The target was a DUF1488 family protein from Lichenihabitantaceae: MPLTHIDEPGEVDAFGVRFTMEERGHRVRCHVFRSAITATADRRAASDADLLEMFQACRGVLERHASSLYDAGHRNPWIEAIVIRT

The starting antibody Fv, numbered sequentially along each chain, was: VH: QVQLVQSGAEVKKPGASVKVSCKASGYTFDDPMMNWVRQATGQGLEWMGGMFIRYGETGYAQKFQGRVTMTTNTAISTAYMELSSLRSEDTAVYYCVRSEIDRYEDQYSRRFDPWGQGTLVTVSS VL: QSVLTQPPSASGTPGQRVTISCSGSSSNIGSYGASWYQQLPGTAPKLLIYSNNKRPSGVPDRFSGSKSGTSASLAIGGLQSEDEADYYCAAPDDRDSLHEVFGGGTRLTVL

Modelled complex:
Amino acid sequence: MPLTHIDEPGEVDAFGVRFTMEERGHRVRCHVFRSAITATADRRAASDADLLEMFQACRGVLERHASSLYDAGHRNPWIEAIVIRT
Amino acid sequence: QVQLVQSGAEVKKPGASVKVSCKASGYTFDDPMMNWVRQATGQGLEWMGGMFIRYGETGYAQKFQGRVTMTTNTAISTAYMELSSLRSEDTAVYYCVRSEIDRYEDQYSRRFDPWGQGTLVTVSS
Amino acid sequence: QSVLTQPPSASGTPGQRVTISCSGSSSNIGSYGASWYQQLPGTAPKLLIYSNNKRPSGVPDRFSGSKSGTSASLAIGGLQSEDEADYYCAAPDDRDSLHEVFGGGTRLTVL
Repeated sequence: MPLTHIDEPGEVDAFGVRFTMEERGHRVRCHVFRSAITATADRRAASDADLLEMFQACRGVLERHASSLYDAGHRNPWIEAIVIRT
Repeated sequence: QVQLVQSGAEVKKPGASVKVSCKASGYTFDDPMMNWVRQATGQGLEWMGGMFIRYGETGYAQKFQGRVTMTTNTAISTAYMELSSLRSEDTAVYYCVRSEIDRYEDQYSRRFDPWGQGTLVTVSS
Repeated sequence: QSVLTQPPSASGTPGQRVTISCSGSSSNIGSYGASWYQQLPGTAPKLLIYSNNKRPSGVPDRFSGSKSGTSASLAIGGLQSEDEADYYCAAPDDRDSLHEVFGGGTRLTVL
């Protein structure tokens, strides 16, 4: 079952951004590494606030990757830079 | 078969720095998180920070922010923890510990396994 | 002090079932899987339970874990003298870099 978007902000931590998606009302925690965000946006973040802005700008692409990981059996997807580059 | 072997005990004076090493064998070094946890004598466990080694993604506990640096040398499968501006309350056994992210369960969790044997760092005047 | 609260001690007699509690909050146990560690005197901790209720290979099935709301629980059935140790709960915490937080530990005595 693919994940669908929830209109809730992501949260920055030391590793990247945490965000929530859903499957038929079931909430799924997703994570994206900083390096995956910078690879998708093709630039470095100047700050945590900038990283969150970059995440929100790339969110559609990152959410599709999270959904693909979920379809592959992950139940709390973590998006790595290598997934973006391949 | 998976092992973490740490460097030997250290005795330091207040204000100095210590760097503890942790050599891994028996698994792919760059896949799991490497973490550092300390335990003062007769006290509980305290997480200091961890690193996703493949990407250099590092998180430090706020208490240690500015005093701790965690690095790796992947060519020799070794992680390092350096703690600066040592105080007497930093006297503890320091453990390196691998963790995995359980990506296939509904709730994210860490499992700390295996642990290194521990490195006693004593800070005394 | 400890973000996760455990009783400082517990006791039982051989063959009994003992339960050790771990009280957290919505930022840790309420949102993430709990784990439990056994520490025998003079040794490094050993993983007993991860993801609330899963046992790694080699841990006897008399050890079990559960979670309700923001609290986790470790149960030890068929208590044996070698179970005398310190027990720690742990979980990730939202508040600080997915900081792993530990309970203060419970010293189990087998009478």

All structures and all shifts in binding were predicted computationally, and none was confirmed by measurement.

In the variant changing heavy-chain phenylalanine 52 to tyrosine and glutamate 57 to isoleucine, the predicted hold on the target was far weaker. No reliable pose emerged. In CDR-H2, Phe52 had nestled against target Phe15, Phe33 and Trp78, while Glu57 had hydrogen-bonded to target Ser35. Isoleucine cannot make such side-chain bonds, though either change could have been responsible.

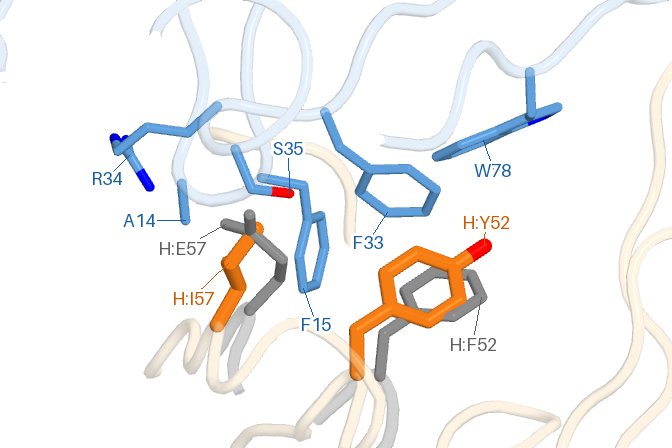
Heavy-chain positions 52 and 57, overlaid on the earlier pose near target Phe15, Phe33 and Ser35, with old side chains gray, new ones orange and target residues blue. Each close-up shows one of several predicted models, with close polar atoms joined by dashes; some don't hold up in repeat predictions, and the text doesn't count them.

Once heavy-chain arginine 54 to threonine and glycine 59 to leucine were combined with light-chain serine 31 to tryptophan and leucine 98 to histidine, the binder was predicted to bind more loosely. Its pose shifted. Light-chain position 31 traded a hydrogen bond to target Arg29 for packing on Arg18, and position 98 left target Asp13 and Arg18 to hydrogen-bond with Arg34 and Asp48. Heavy-chain Leu59 also reached target Arg34, while position 54 stayed uninvolved. The new contacts apparently did not repay the old.

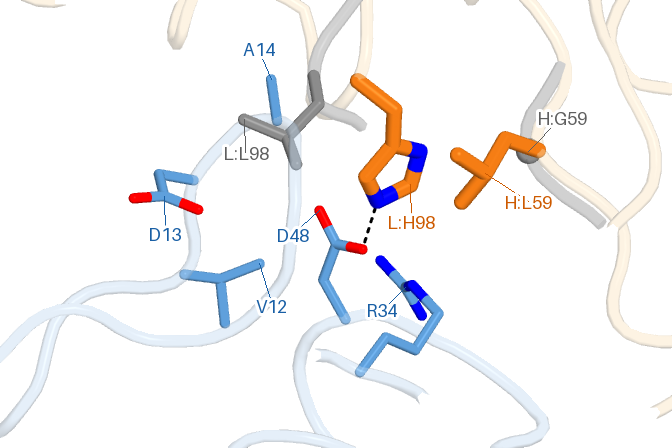
Light-chain His98 and heavy-chain Leu59 near target Asp13, Arg34 and Asp48, with the old binder overlaid on the new pose.

Changing heavy-chain glutamate 57 to aspartate and light-chain serine 31 to aspartate gave a predicted gain in affinity. The shorter heavy-chain Asp57 kept its contacts with target Phe33 and Ser35 and added a hydrogen bond to the Arg34 backbone. In CDR-L1, Asp31 turned a hydrogen bond with target Arg29 into a salt bridge. Either could have outweighed the contact that heavy-chain Tyr55 lost with target Glu80, and both were carried into the running best.

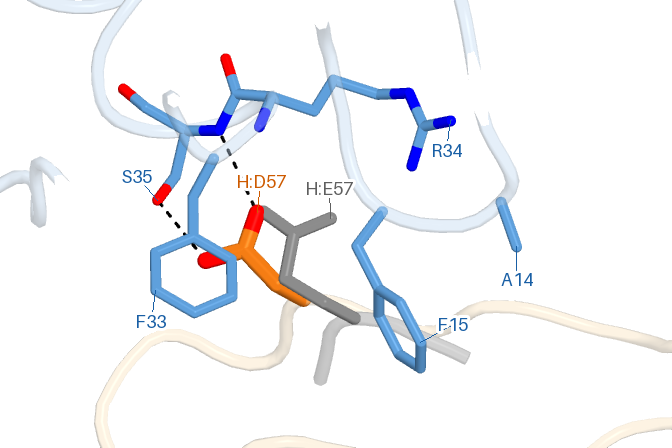
Heavy-chain glutamate 57 to aspartate, beside target Phe33, Arg34 and Ser35.

Next came heavy-chain glycine 59 to serine, isoleucine 101 to glutamate, arginine 103 to glutamate and tyrosine 104 to glycine. Predicted affinity worsened sharply, and no dependable pose remained. In CDR-H3, Ile101 had rested on target Trp78, Arg103 had formed a salt bridge with target Glu80, and Tyr104 had covered target Gly73 and His74. Removing this packing and putting an acid opposite an acid were plausible causes, though not separable ones.

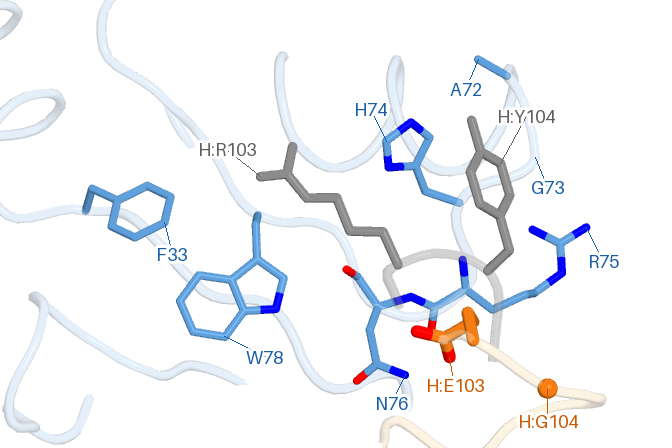
Heavy-chain Glu103 and Gly104, overlaid on the earlier pose near target Gly73, His74 and Trp78.

With heavy-chain tyrosine 108 changed to lysine, the modeled binder engaged the target less well than the running best did. The CDR-H3 tyrosine had lain against target Asn76 and Trp78, whereas lysine reached only Asn76. The backbone hydrogen bond from heavy-chain Glu105 to target Asn76 also disappeared. A flexible, charged side chain seemed poorly suited to this spot.

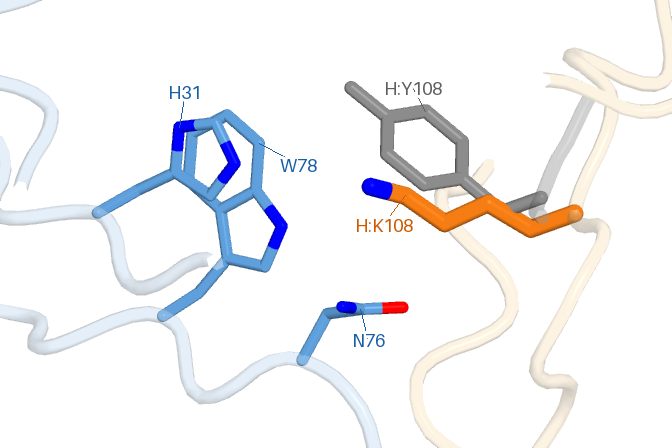
Heavy-chain tyrosine 108 to lysine, beside target Asn76 and Trp78.

When heavy-chain tyrosine 104 to glycine was modeled alone, the complex was destabilized. Glycine only grazed target Gly73 and His74, where tyrosine had packed and had hydrogen-bonded to His74. Neighboring heavy-chain Arg103 and Glu105 lost their backbone bonds to target Asn76, and Arg103 slipped off target Trp78. The ring therefore seemed to steady CDR-H3 as well as supply contact.

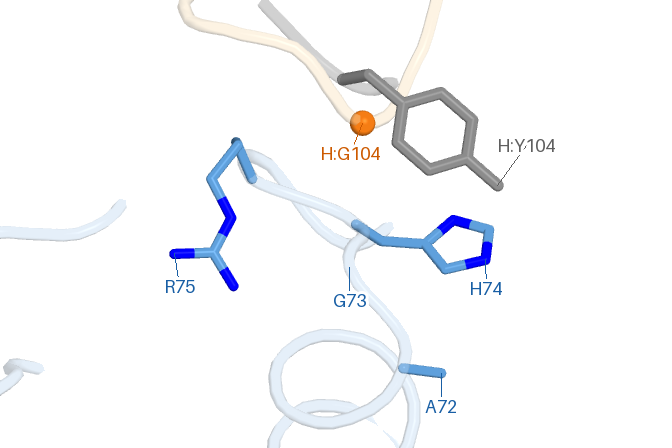
Heavy-chain tyrosine 104 to glycine, beside target Gly73, His74 and Arg75.

In the variant changing heavy-chain glycine 50 to tyrosine, tyrosine 55 to asparagine, arginine 103 to histidine and aspartate 106 to tryptophan, the predicted hold was much weaker. No trustworthy pose was found. Tyr55 had contacted target Ala81 and Ile82, and histidine was unlikely to reproduce the salt bridge from Arg103 to target Glu80. Positions 50 and 106, previously just skimming the target, received large rings that may not have fitted.

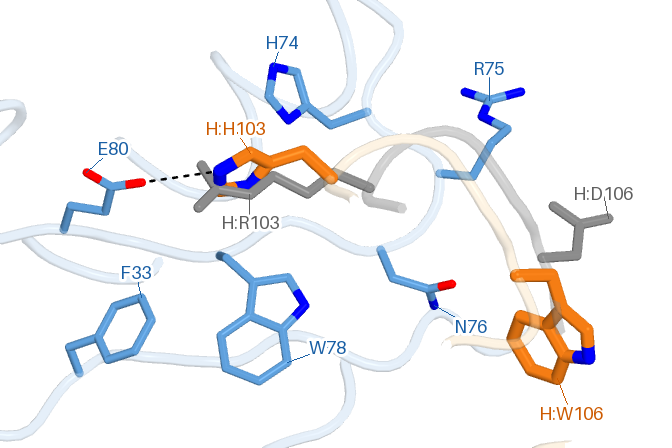
Heavy-chain His103 and Trp106, with target His74, Arg75, Asn76 and Glu80.

Once heavy-chain phenylalanine 52 became proline and tyrosine 108 became glycine, the binder was predicted to bind about as before. Pro52 kept target Phe33 but lost Phe15, and Gly108 left target Asn76 and Trp78. Light-chain Asp31 exchanged its salt bridge to target Arg29 for a backbone hydrogen bond. The contacts did not explain the tie, but it showed that neither ring was indispensable in the model. The running best stayed unchanged.

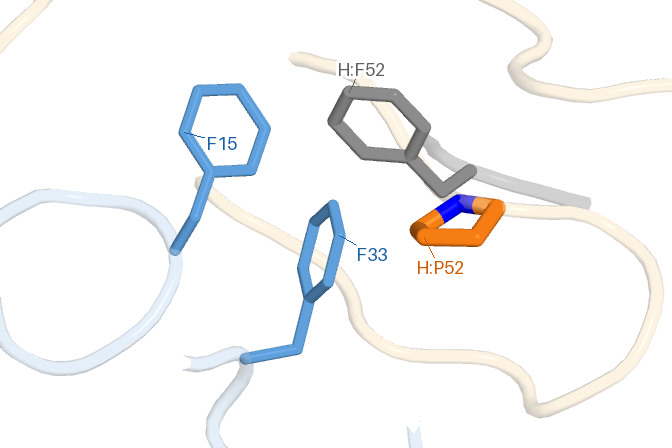
Heavy-chain phenylalanine 52 to proline, beside target Phe15 and Phe33.

Changing heavy-chain glycine 59 to arginine gave a large predicted loss of affinity. The binder no longer settled into a clear pose. This CDR-H2 glycine had sat just within reach of target Ala14 and Phe15, with target Arg34 nearby. Since the variants carrying leucine or serine here had also fared worse, limited room was a reasonable inference, perhaps compounded by charge repulsion for arginine.

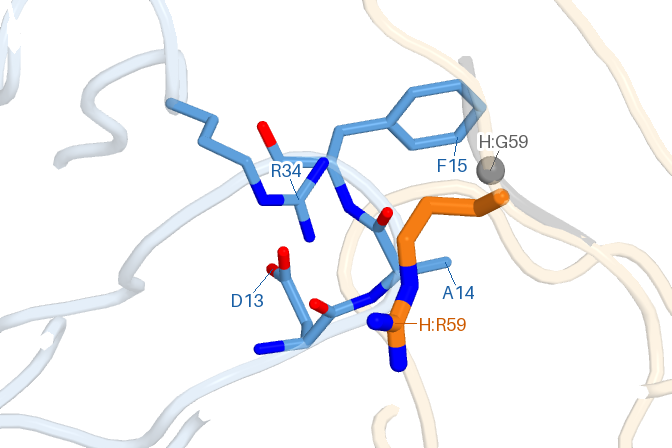
Heavy-chain Arg59, overlaid on the earlier pose near target Ala14, Phe15 and Arg34.

The next variant combined heavy-chain aspartate 30 to threonine and isoleucine 101 to phenylalanine with light-chain arginine 95 to serine and aspartate 96 to glycine. Predicted affinity improved. Heavy-chain Phe101 packed on target Trp78 as isoleucine had, possibly with a better match between flat rings. Light-chain Gly96 brushed target Val12 and Arg18, and the other changed positions made no lasting contact. No change could be credited alone, and all four joined the running best.

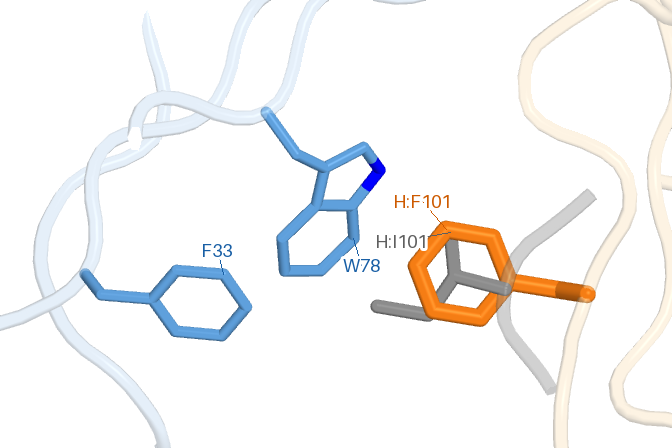
Heavy-chain isoleucine 101 to phenylalanine, beside target Phe33 and Trp78.

With heavy-chain glycine 50 changed to tyrosine and aspartate 57 to histidine, predicted engagement was far poorer than for the running best. No convincing pose was obtained. Asp57 had hydrogen-bonded to the backbone of target Arg34 and Ser35, a helical site that probably suited a small carboxylate better than a ring. Tyr50 may also have crowded target Phe15.

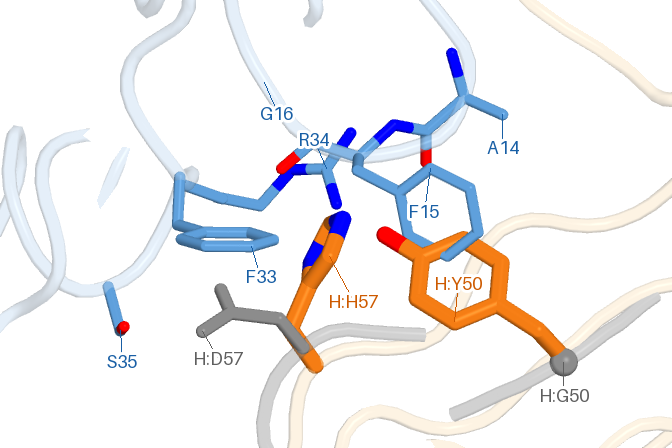
Heavy-chain His57 and Tyr50, overlaid on the earlier pose near target Phe15, Arg34 and Ser35.

When light-chain histidine 99 to tyrosine was modeled, the complex was stabilized. The CDR-L3 histidine had scarcely reached target Ala14, whereas tyrosine packed against target Phe15. Heavy-chain framework residue Trp47 also gained contact with target Ala14. Fuller aromatic cover of this loop apparently outweighed the contacts shed by heavy-chain Tyr55 and Asp57, and this variant became the running best.

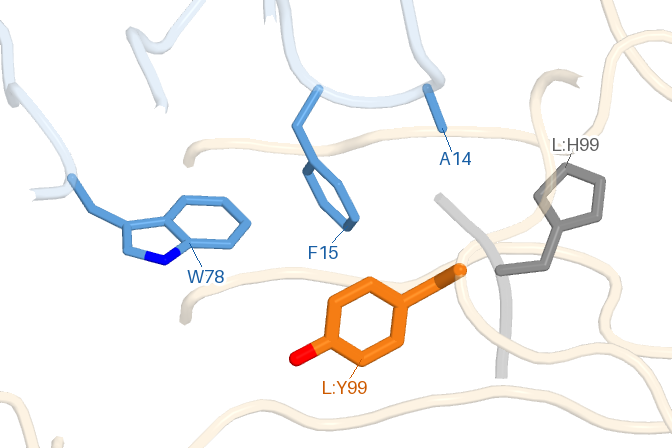
Light-chain histidine 99 to tyrosine, with target Ala14, Phe15 and Trp78.

In the variant changing heavy-chain glutamine 107 to glutamate and light-chain glutamate 100 to serine, the predicted hold was far weaker. Heavy-chain position 107 lost its backbone hydrogen bond to target Asn76, while light-chain position 100 had no stable contact before or after. The new charge may have displaced CDR-H3, but the contacts did not fully explain so large a drop.

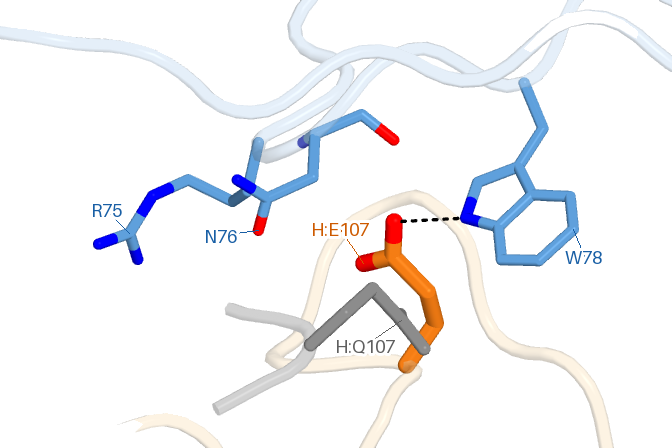
Heavy-chain glutamine 107 to glutamate, near target Arg75, Asn76 and Trp78.

Once light-chain alanine 34 was changed to valine, the binder was predicted to bind more loosely. Neither residue held any steady contact with the target. Heavy-chain Trp47 lost target Ala14, while heavy-chain Tyr55 regained target Ala81. The effect was presumably indirect, with the branched side chain in CDR-L1 nudging the binder's own packing.

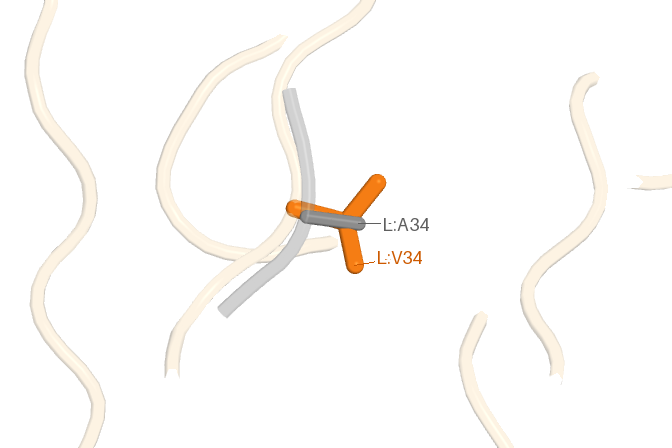
Light-chain alanine 34 to valine, with the old binder overlaid on the new pose and no target residue close enough to draw.

Changing heavy-chain glutamate 105 to glycine and light-chain proline 92 to leucine gave a predicted loss of affinity. Neither position had much direct contact before or after. Elsewhere, light-chain Asp31 and Tyr32 lost contacts with target Arg29, and heavy-chain Trp47 left target Ala14, although other heavy-chain packing increased. Adding a glycine and removing a proline may have loosened CDR-H3 and CDR-L3.

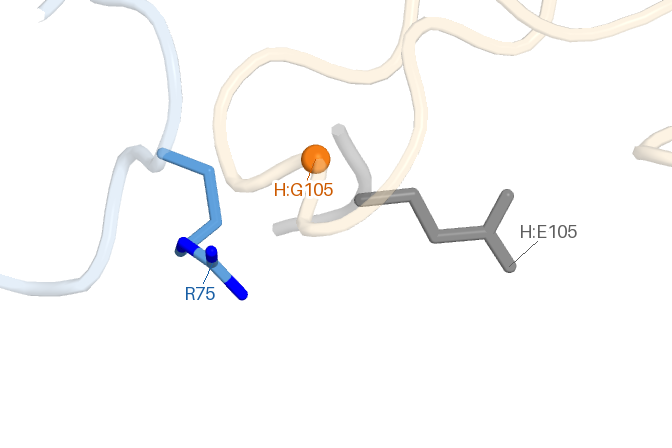
Heavy-chain glutamate 105 to glycine, near target Arg75.

Another variant changed heavy-chain glycine 50 to leucine, methionine 51 to phenylalanine, phenylalanine 52 to aspartate and phenylalanine 101 to tyrosine. Predicted affinity worsened greatly, leaving no reliable pose. Phe52 had touched target Phe15, Phe33 and Trp78, and Phe101 had lain on Trp78. A charge and a hydroxyl probably suited that nonpolar surface poorly, and the added bulk at positions 50 and 51 may have crowded target Phe15.

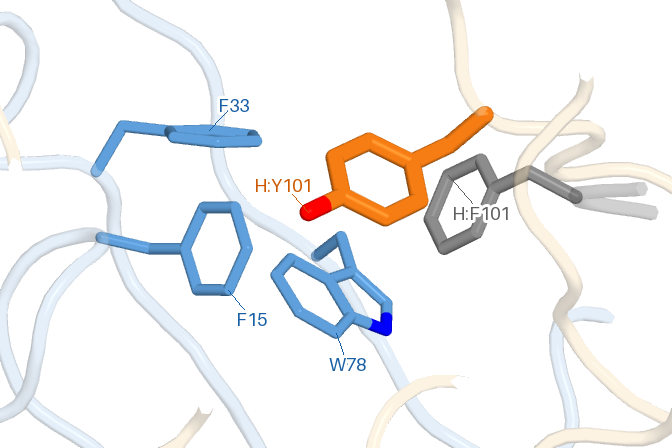
Heavy-chain phenylalanine 101 to tyrosine, with target Phe15, Phe33 and Trp78.

The best design overall carried heavy-chain Thr30, Asp57 and Phe101 with light-chain Asp31, Ser95, Gly96 and Tyr99. It had a confidently modeled interface and was predicted to bind far better than the start: VH: QVQLVQSGAEVKKPGASVKVSCKASGYTFTDPMMNWVRQATGQGLEWMGGMFIRYGDTGYAQKFQGRVTMTTNTAISTAYMELSSLRSEDTAVYYCVRSEFDRYEDQYSRRFDPWGQGTLVTVSS VL: QSVLTQPPSASGTPGQRVTISCSGSSSNIGDYGASWYQQLPGTAPKLLIYSNNKRPSGVPDRFSGSKSGTSASLAIGGLQSEDEADYYCAAPDDSGSLYEVFGGGTRLTVL

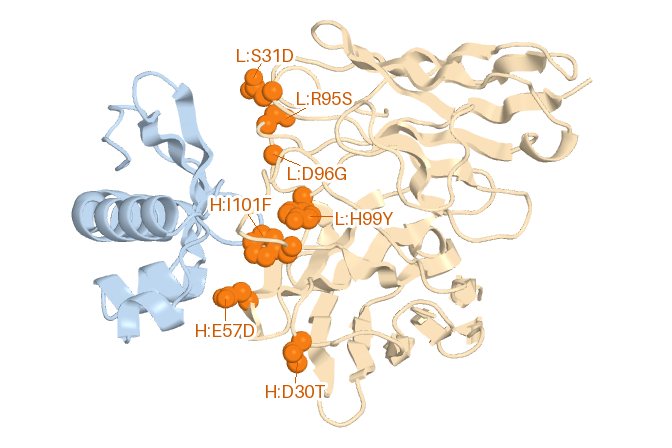
The whole final complex, with the target pale blue, the binder pale orange and side chains that differ from the start as orange spheres.

The predictions favored nonpolar, largely aromatic cover for target Phe15, Phe33 and Trp78, supplied by heavy-chain Met33, Trp47, Phe52 and Phe101 and light-chain Tyr99. Along the target loop from Gly73 to Glu80, they favored a ring at heavy-chain 104, an arginine at 103 opposite Glu80, and a backbone bond from Gln107 to Asn76. At the polar edges, they favored aspartate at heavy-chain 57 beside target Ser35, and hydrogen-bonding partners for target Arg29 and Arg18, provided by light-chain Asp31, Tyr32 and Asp94.

They disfavored arginine at heavy-chain 59, glycine at 104, lysine at 108 and valine at light-chain 34, each tested alone. On the weaker evidence of combined changes, they also argued against enlarging heavy-chain Gly50, replacing heavy-chain Arg103, or bringing acids against the target's aromatic patch.